Mutating a minibinder against a bacterial carrier domain

A serine at the start of a helix, where carrier domains typically hold their phosphopantetheine arm, was the most distinctive residue of this site. The target was a bacterial carrier domain-containing protein, possibly just one domain of it, and the binder was a 63-residue minibinder. All structures and effects described here came from computer prediction rather than measurement.

Target sequence: MITRKQSLDLVIQRLGSLALELGKPALLNADESTHLFGDAAHLDSIGLVTLIADLEQDIFNQFGKRVTLADEKAMSRLTSPFRRVGLLADYMVEVVNKV

Starting binder sequence: HRFSEEELKEIFQEMLSIERGRYSGKNPYYYQPLSPEDKEKLRKLRESLSEEDIKELKRIFGI

Computed backbone of the complex, before any changes:
């Protein structure tokens, strides 16, 4: 089981690590409303896939669950989970808790 | 040159598959850097995408 706070903390922490690697200071102080993908101040396509893969591994390491965050189900949702930090955190709660 | 919607989805999934591969080696429990070979594969995939392709990816994935 993952709480929303745990999920949000994972996204923010991992995003901060990538921000340092990529030189994207706008992502160091992310909150729920922060856009993930977009212009030069945010992740590009490589950065987004890196974040997703790292979060899948974070979930395995901390909760023992092998989840797939970016699949056809994620892509078919009315609201993309990859748009903002808070949406991704909510989606991770849903996927990890399987309800 | 522009890729079709299905081709763009395949490219995105291939990029993700490369990243997921970082955790399949001898130490699957630790965050591993991309190998130089996999970095080159990602670079080539990213370079294959035009600005129009990137715009279409954003539309398709709601990003």
């Amino acid at each position: 089981m993952i709480t929303r706070k745990q999920s949000l903390d994972l996204v923010i922490q991992r995003l901060g690590s990538l921000a340092l690697e990529l030189g994207k200071p706008a992502l160091l102080n992310a909150d729920e409303s922060t856009h993930l993908f977009g212009d030069a101040a945010h992740l590009d396509s490589i950065g987004l896939v890196t974040l997703i893969a790292d979060l899948e591994q974070d979930i395995f390491n901390q909760f023992g669950k092998r989840v797939t965050l970016a699949d056809e189900k994620a892509m078919s949702r009315l609201t993309s989970p990859f748009r903002r930090v808070g949406l991704l955190a909510d989606y991770m709660v849903e996927v990890v808790n399987k309800v | 040159h522009r890729f079709s919607e299905e081709e763009l989805k395949e490219i995105f999934q291939e990029m993700l598959s490369i990243e997921r591969g970082r955790y399949s080696g001898k130490n699957p429990y630790y965050y591993q850097p991309l190998s130089p070979e996999d970095k080159e594969k990602l670079r080539k995939l990213r370079e294959s995408l035009s600005e129009e392709d990137i715009k279409e990816l954003k539309r398709i994935f709601g990003i």

That serine, S45, began a target helix that presented hydrophobic I46, L48, V49 and I52, then polar D54, E56 and Q57. The binder laid its first helix along this surface, while its third helix and tail reached the target's F37, M75 and S80. Mutations always refer to the binder, and each mutant was compared with the template, the best design up to that point.

Of the template and the R20Q mutant, the better predicted binder was the template. R20, on the first helix, had formed a salt bridge with the target's E56. Glutamine is shorter and neutral, and the mutant could not be placed reliably on the target.

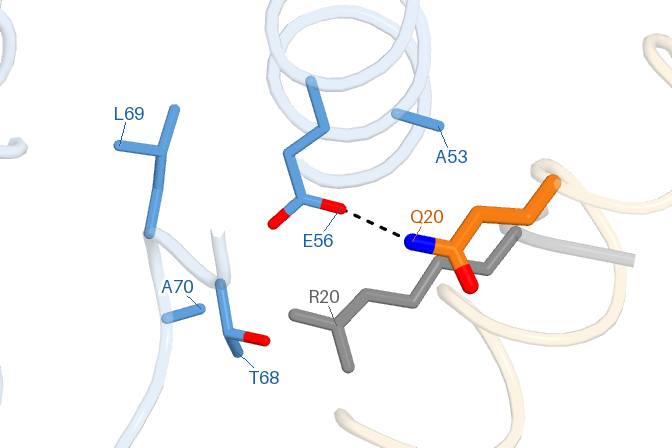
R20Q beside target A53, E56 and A70, with the old side chain gray, the new one orange and target residues blue. The close-ups each come from a single predicted structure, whose polar contacts are dashed; some don't hold up in repeat predictions, and the text doesn't count them.

The R20M change seemed to hurt predicted binding. Methionine keeps much of arginine's reach but offers no charge to the target's E56. The complex was again uncertain, suggesting that length alone was insufficient.

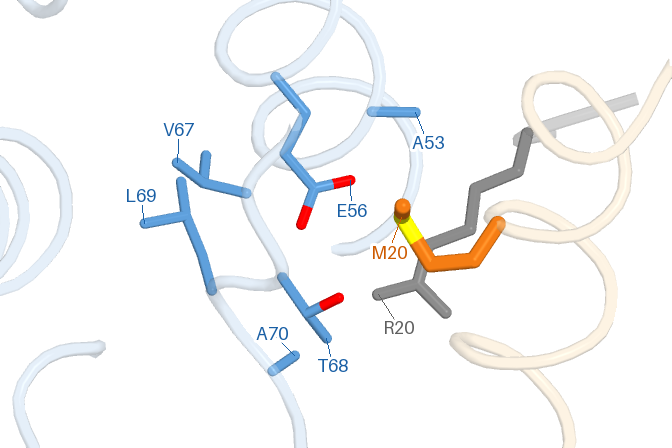
R20M with target A53, E56 and T68.

Together, R20H and G62Q probably left the binder holding the target less tightly in the model. Histidine is short and mostly neutral, a poor substitute in the salt bridge, while G62, on the third helix, had only grazed the target's S80 and R83. No dependable arrangement emerged, and the two effects could not be separated.

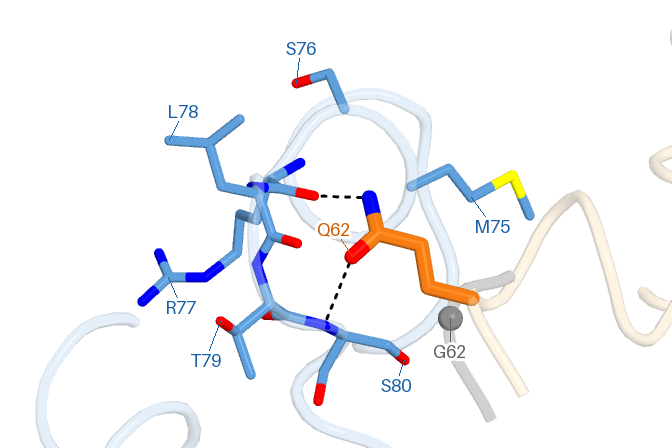
G62Q with target M75, L78 and S80.

In silico, E19A raised affinity, and this mutant became the template. E19, on the first helix, had lain against the target's V49 and T50 and hydrogen-bonded to T50. Alanine kept only the V49 contact. Removing a charge from beside a hydrophobic patch may have been worth more than the hydrogen bond.

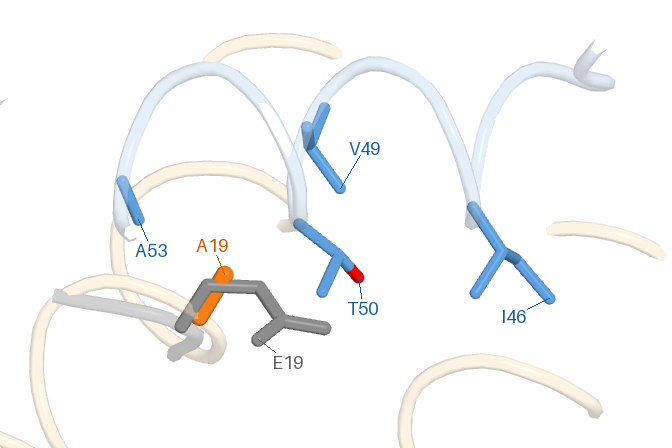
E19A with target V49, T50 and A53.

With Y23M, the modelled interaction was strongly disfavoured. Y23, on the first helix, had hydrogen-bonded to the target's D54 and rested against D54 and Q57. Methionine has neither the hydroxyl nor the flat ring, which may explain why no trustworthy complex was obtained.

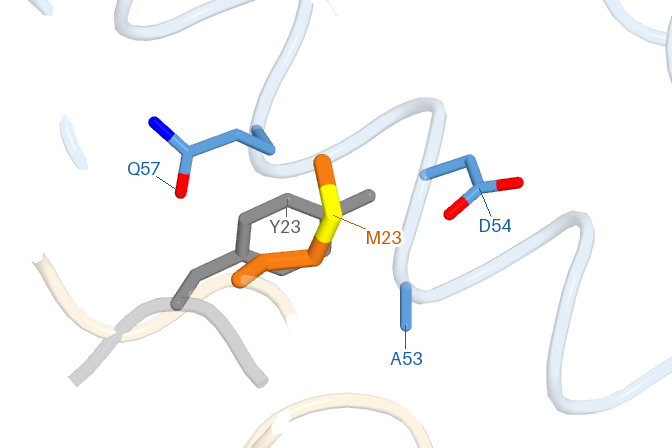
Y23M with target A53, D54 and Q57.

When R22H and Y23K were introduced, predicted binding declined. The binder's R22 had formed a salt bridge with the target's D54, whereas histidine made no lasting contact. K23 took up a bridge to D54 and lay against A53, D54 and Q57. Moving the positive charge along the helix apparently did not compensate for losing both arginine and tyrosine.

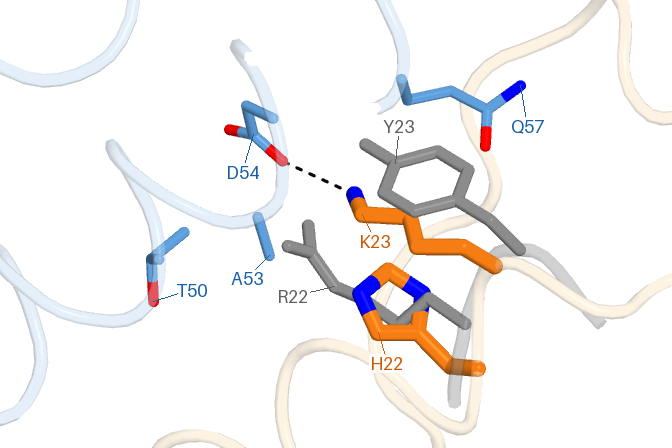
R22H and Y23K with target T50, D54 and Q57.

Between the template and the I63N mutant, the prediction preferred the mutant, which became the new template. The binder's terminal isoleucine had leaned on the target's F37 and F82. Asparagine instead hydrogen-bonded to the backbone of L78, and its own backbone paired with that of S80. A polar residue plausibly suited the exposed backbone of this target loop. Contacts also shifted along the first helix, where F12 traded the target's M75 for I52.

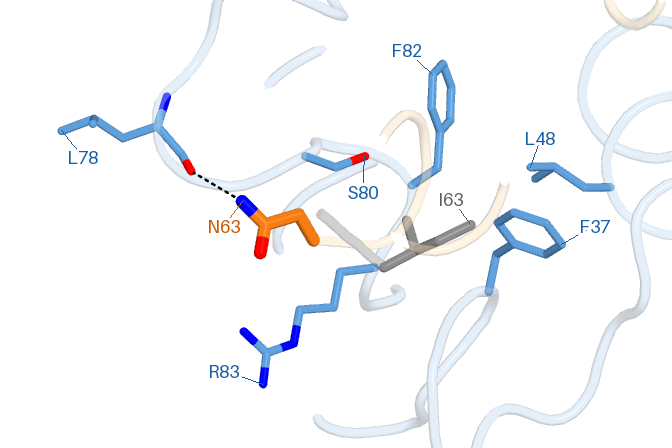
I63N with target F37, L78, S80 and F82.

The combination of H1S and K58Y appeared to help predicted binding, and both were carried forward. Position 1 had no persistent target contact before or after. On the third helix, K58 had lain against the target's F37 and G38, and tyrosine extended this to D39. A ring suits a neighbouring phenylalanine and an exposed glycine, making K58Y the likelier contributor, although it was not tested alone.

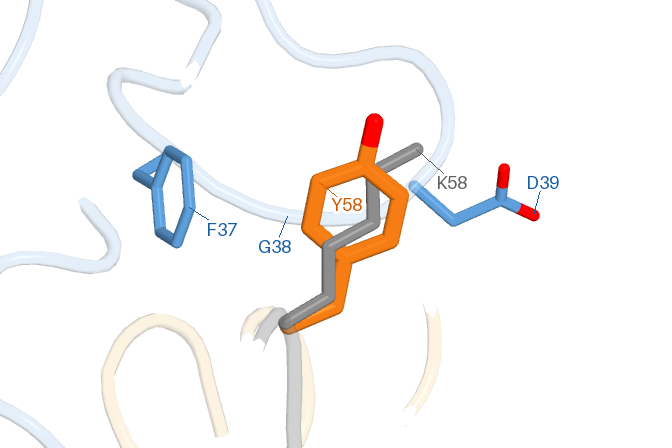
K58Y with target F37, G38 and D39.

F12Y with M15L probably left binding far weaker, according to the model. On the first helix, F12 had nestled against the target's L48, V49 and I52, and tyrosine exchanged I52 for M75. M15 had spanned S45, I46 and V49, whereas leucine reached only V49. A hydroxyl in a hydrophobic patch, a shorter branched side chain, or both could have spoiled the fit.

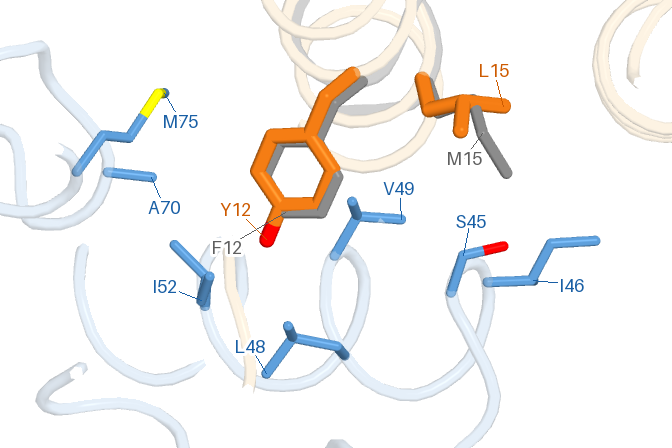
F12Y and M15L with target S45, I46, L48, V49 and I52.

In the computed complex, L57F lowered affinity. L57, on the third helix, had only brushed the target's F37 and S45. Phenylalanine pressed against S45, but the binder's Y58 lost D39 and its F61 lost F82. The larger ring may have displaced its neighbours.

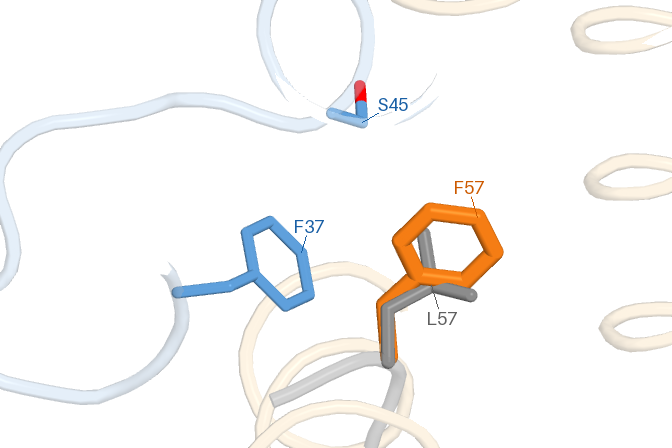
L57F with target F37 and S45.

Under L49M, the predicted interaction was essentially unaffected, so the template was kept. This binder loop position had no stable target contact, and methionine only skimmed the target's S45. Exchanging similar hydrophobic residues at the margin evidently mattered little.

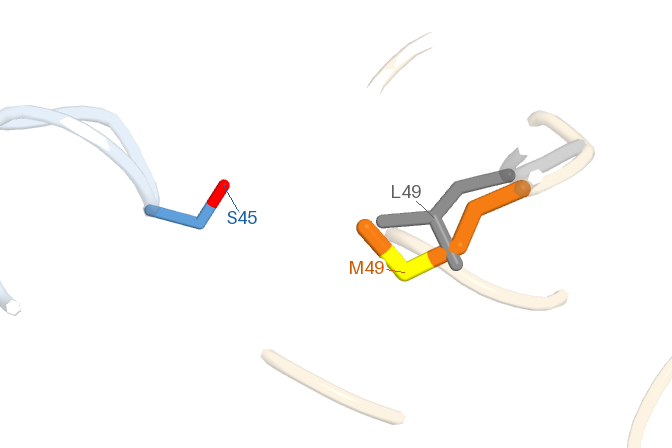
L49M with target S45.

Once Y23N and L42Y were introduced, modelled binding fell. Asparagine, presumably too short, kept none of Y23's contacts with the target's D54 and Q57, although the binder's Y31 moved against both. On the second helix, Y42 added the target's V49 to leucine's contact with I46, but the binder's R46 lost I46. Neither mutation could be blamed individually.

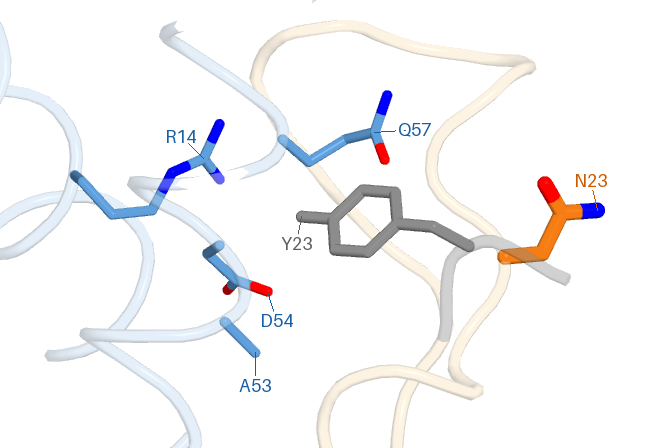
Y23N with target R14, D54 and Q57.

Of the template and the Y58I mutant, neither was clearly the better predicted binder, and tyrosine stayed. Isoleucine kept the target's F37 and G38 but lost D39. The aromatic ring and the D39 contact therefore looked dispensable, and hydrophobic cover of F37 and G38 may have been enough.

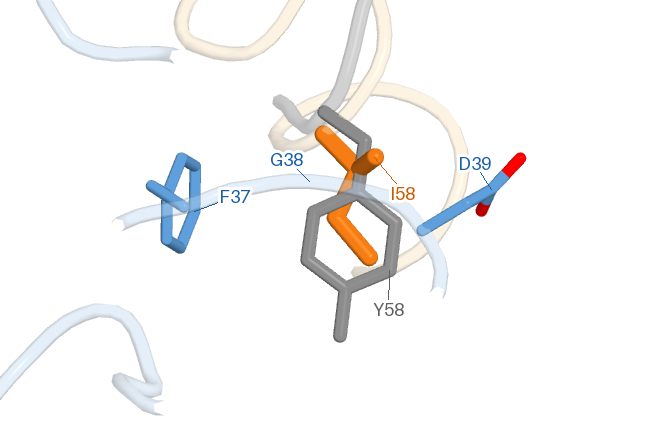
Y58I with target F37, G38 and D39.

The R22L change seemed to harm predicted binding. In this template, R22 formed salt bridges with the target's E21 and D54 and lay against T50. Leucine held none of these, and the binder's F12 and L16 lost I52 and A53, respectively. The arginine may have helped seat the whole helix.

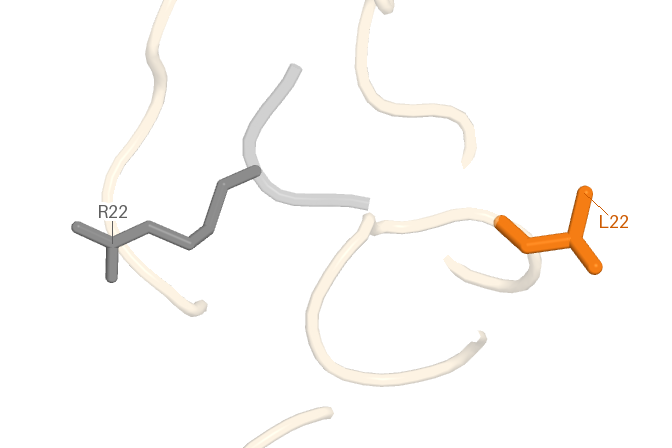
R22L, with the old binder laid onto the new pose and no target residue close enough to be drawn.

Y23E probably left the modelled complex less tightly bound. Glutamate lost tyrosine's hold on the target's D54 and Q57, and the binder's R22 let go of E21 and T50. A carboxylate was likely unwelcome beside D54 and, like the other replacements here, lacked a ring.

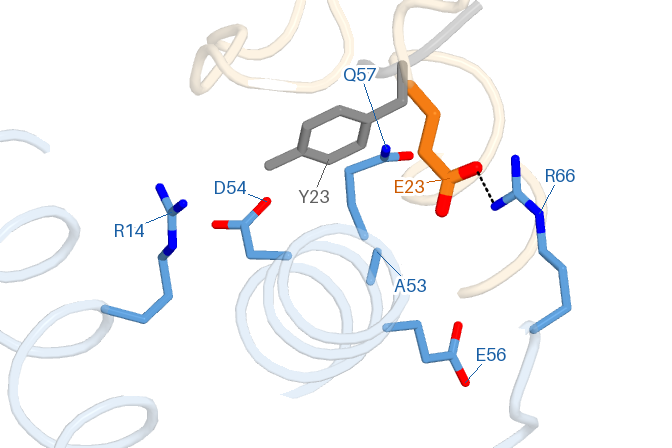
Y23E with target D54, E56 and Q57.

In silico, L16R together with P28E reduced affinity. L16, on the first helix, had covered the target's V49, I52 and A53; arginine lost A53 but formed a salt bridge with E56. In the binder's loop, P28 had made backbone hydrogen bonds to Q57 and N61, and glutamate kept only that to N61. A charge at the hydrophobic patch or a floppier loop could each have outweighed the new bridge.

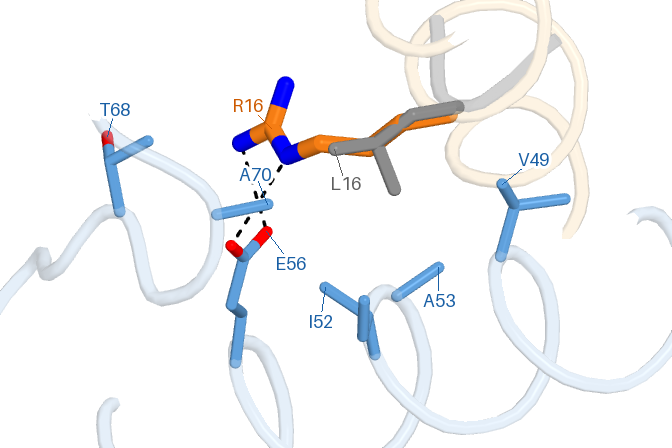
L16R with target V49, I52, A53 and E56.

The best design overall carried H1S, E19A, K58Y and I63N. It was predicted to bind far better than the starting design, with a confidently modelled interface.

Final binder sequence: SRFSEEELKEIFQEMLSIARGRYSGKNPYYYQPLSPEDKEKLRKLRESLSEEDIKELYRIFGN

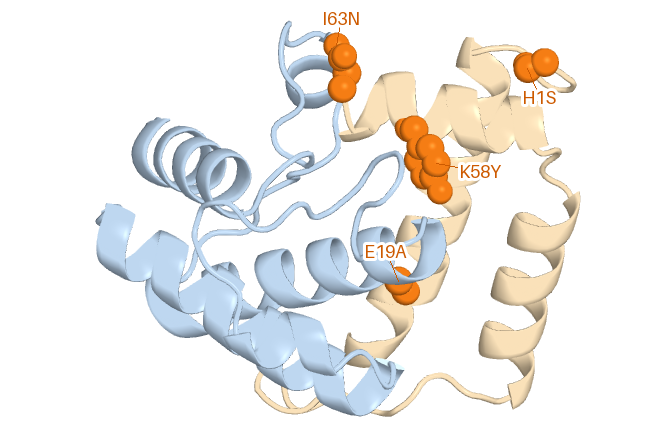
The final complex, with the target pale blue, the binder pale orange and side chains that differ from the start as orange spheres.

The predictions favoured a binder that covered the target's hydrophobic patch at I46, L48, V49 and I52 with F12, M15 and L16, and placed a small neutral residue at 19. The acidic rim called for arginine at 20 against E56, arginine at 22 against E21 and D54, and tyrosine at 23 against D54 and Q57. At the other end, the preferred design had tyrosine or isoleucine at 58 on the target's F37 and G38, the untested F61 against F37, M75 and F82, and asparagine at 63 bonding to the loop backbone at L78 and S80.

The predictions argued against removing either arginine's charge, replacing Y23 or enlarging L57 to phenylalanine. Less certainly, because those mutations came in pairs, they also disfavoured putting polar groups at 12 or 16 and shortening M15.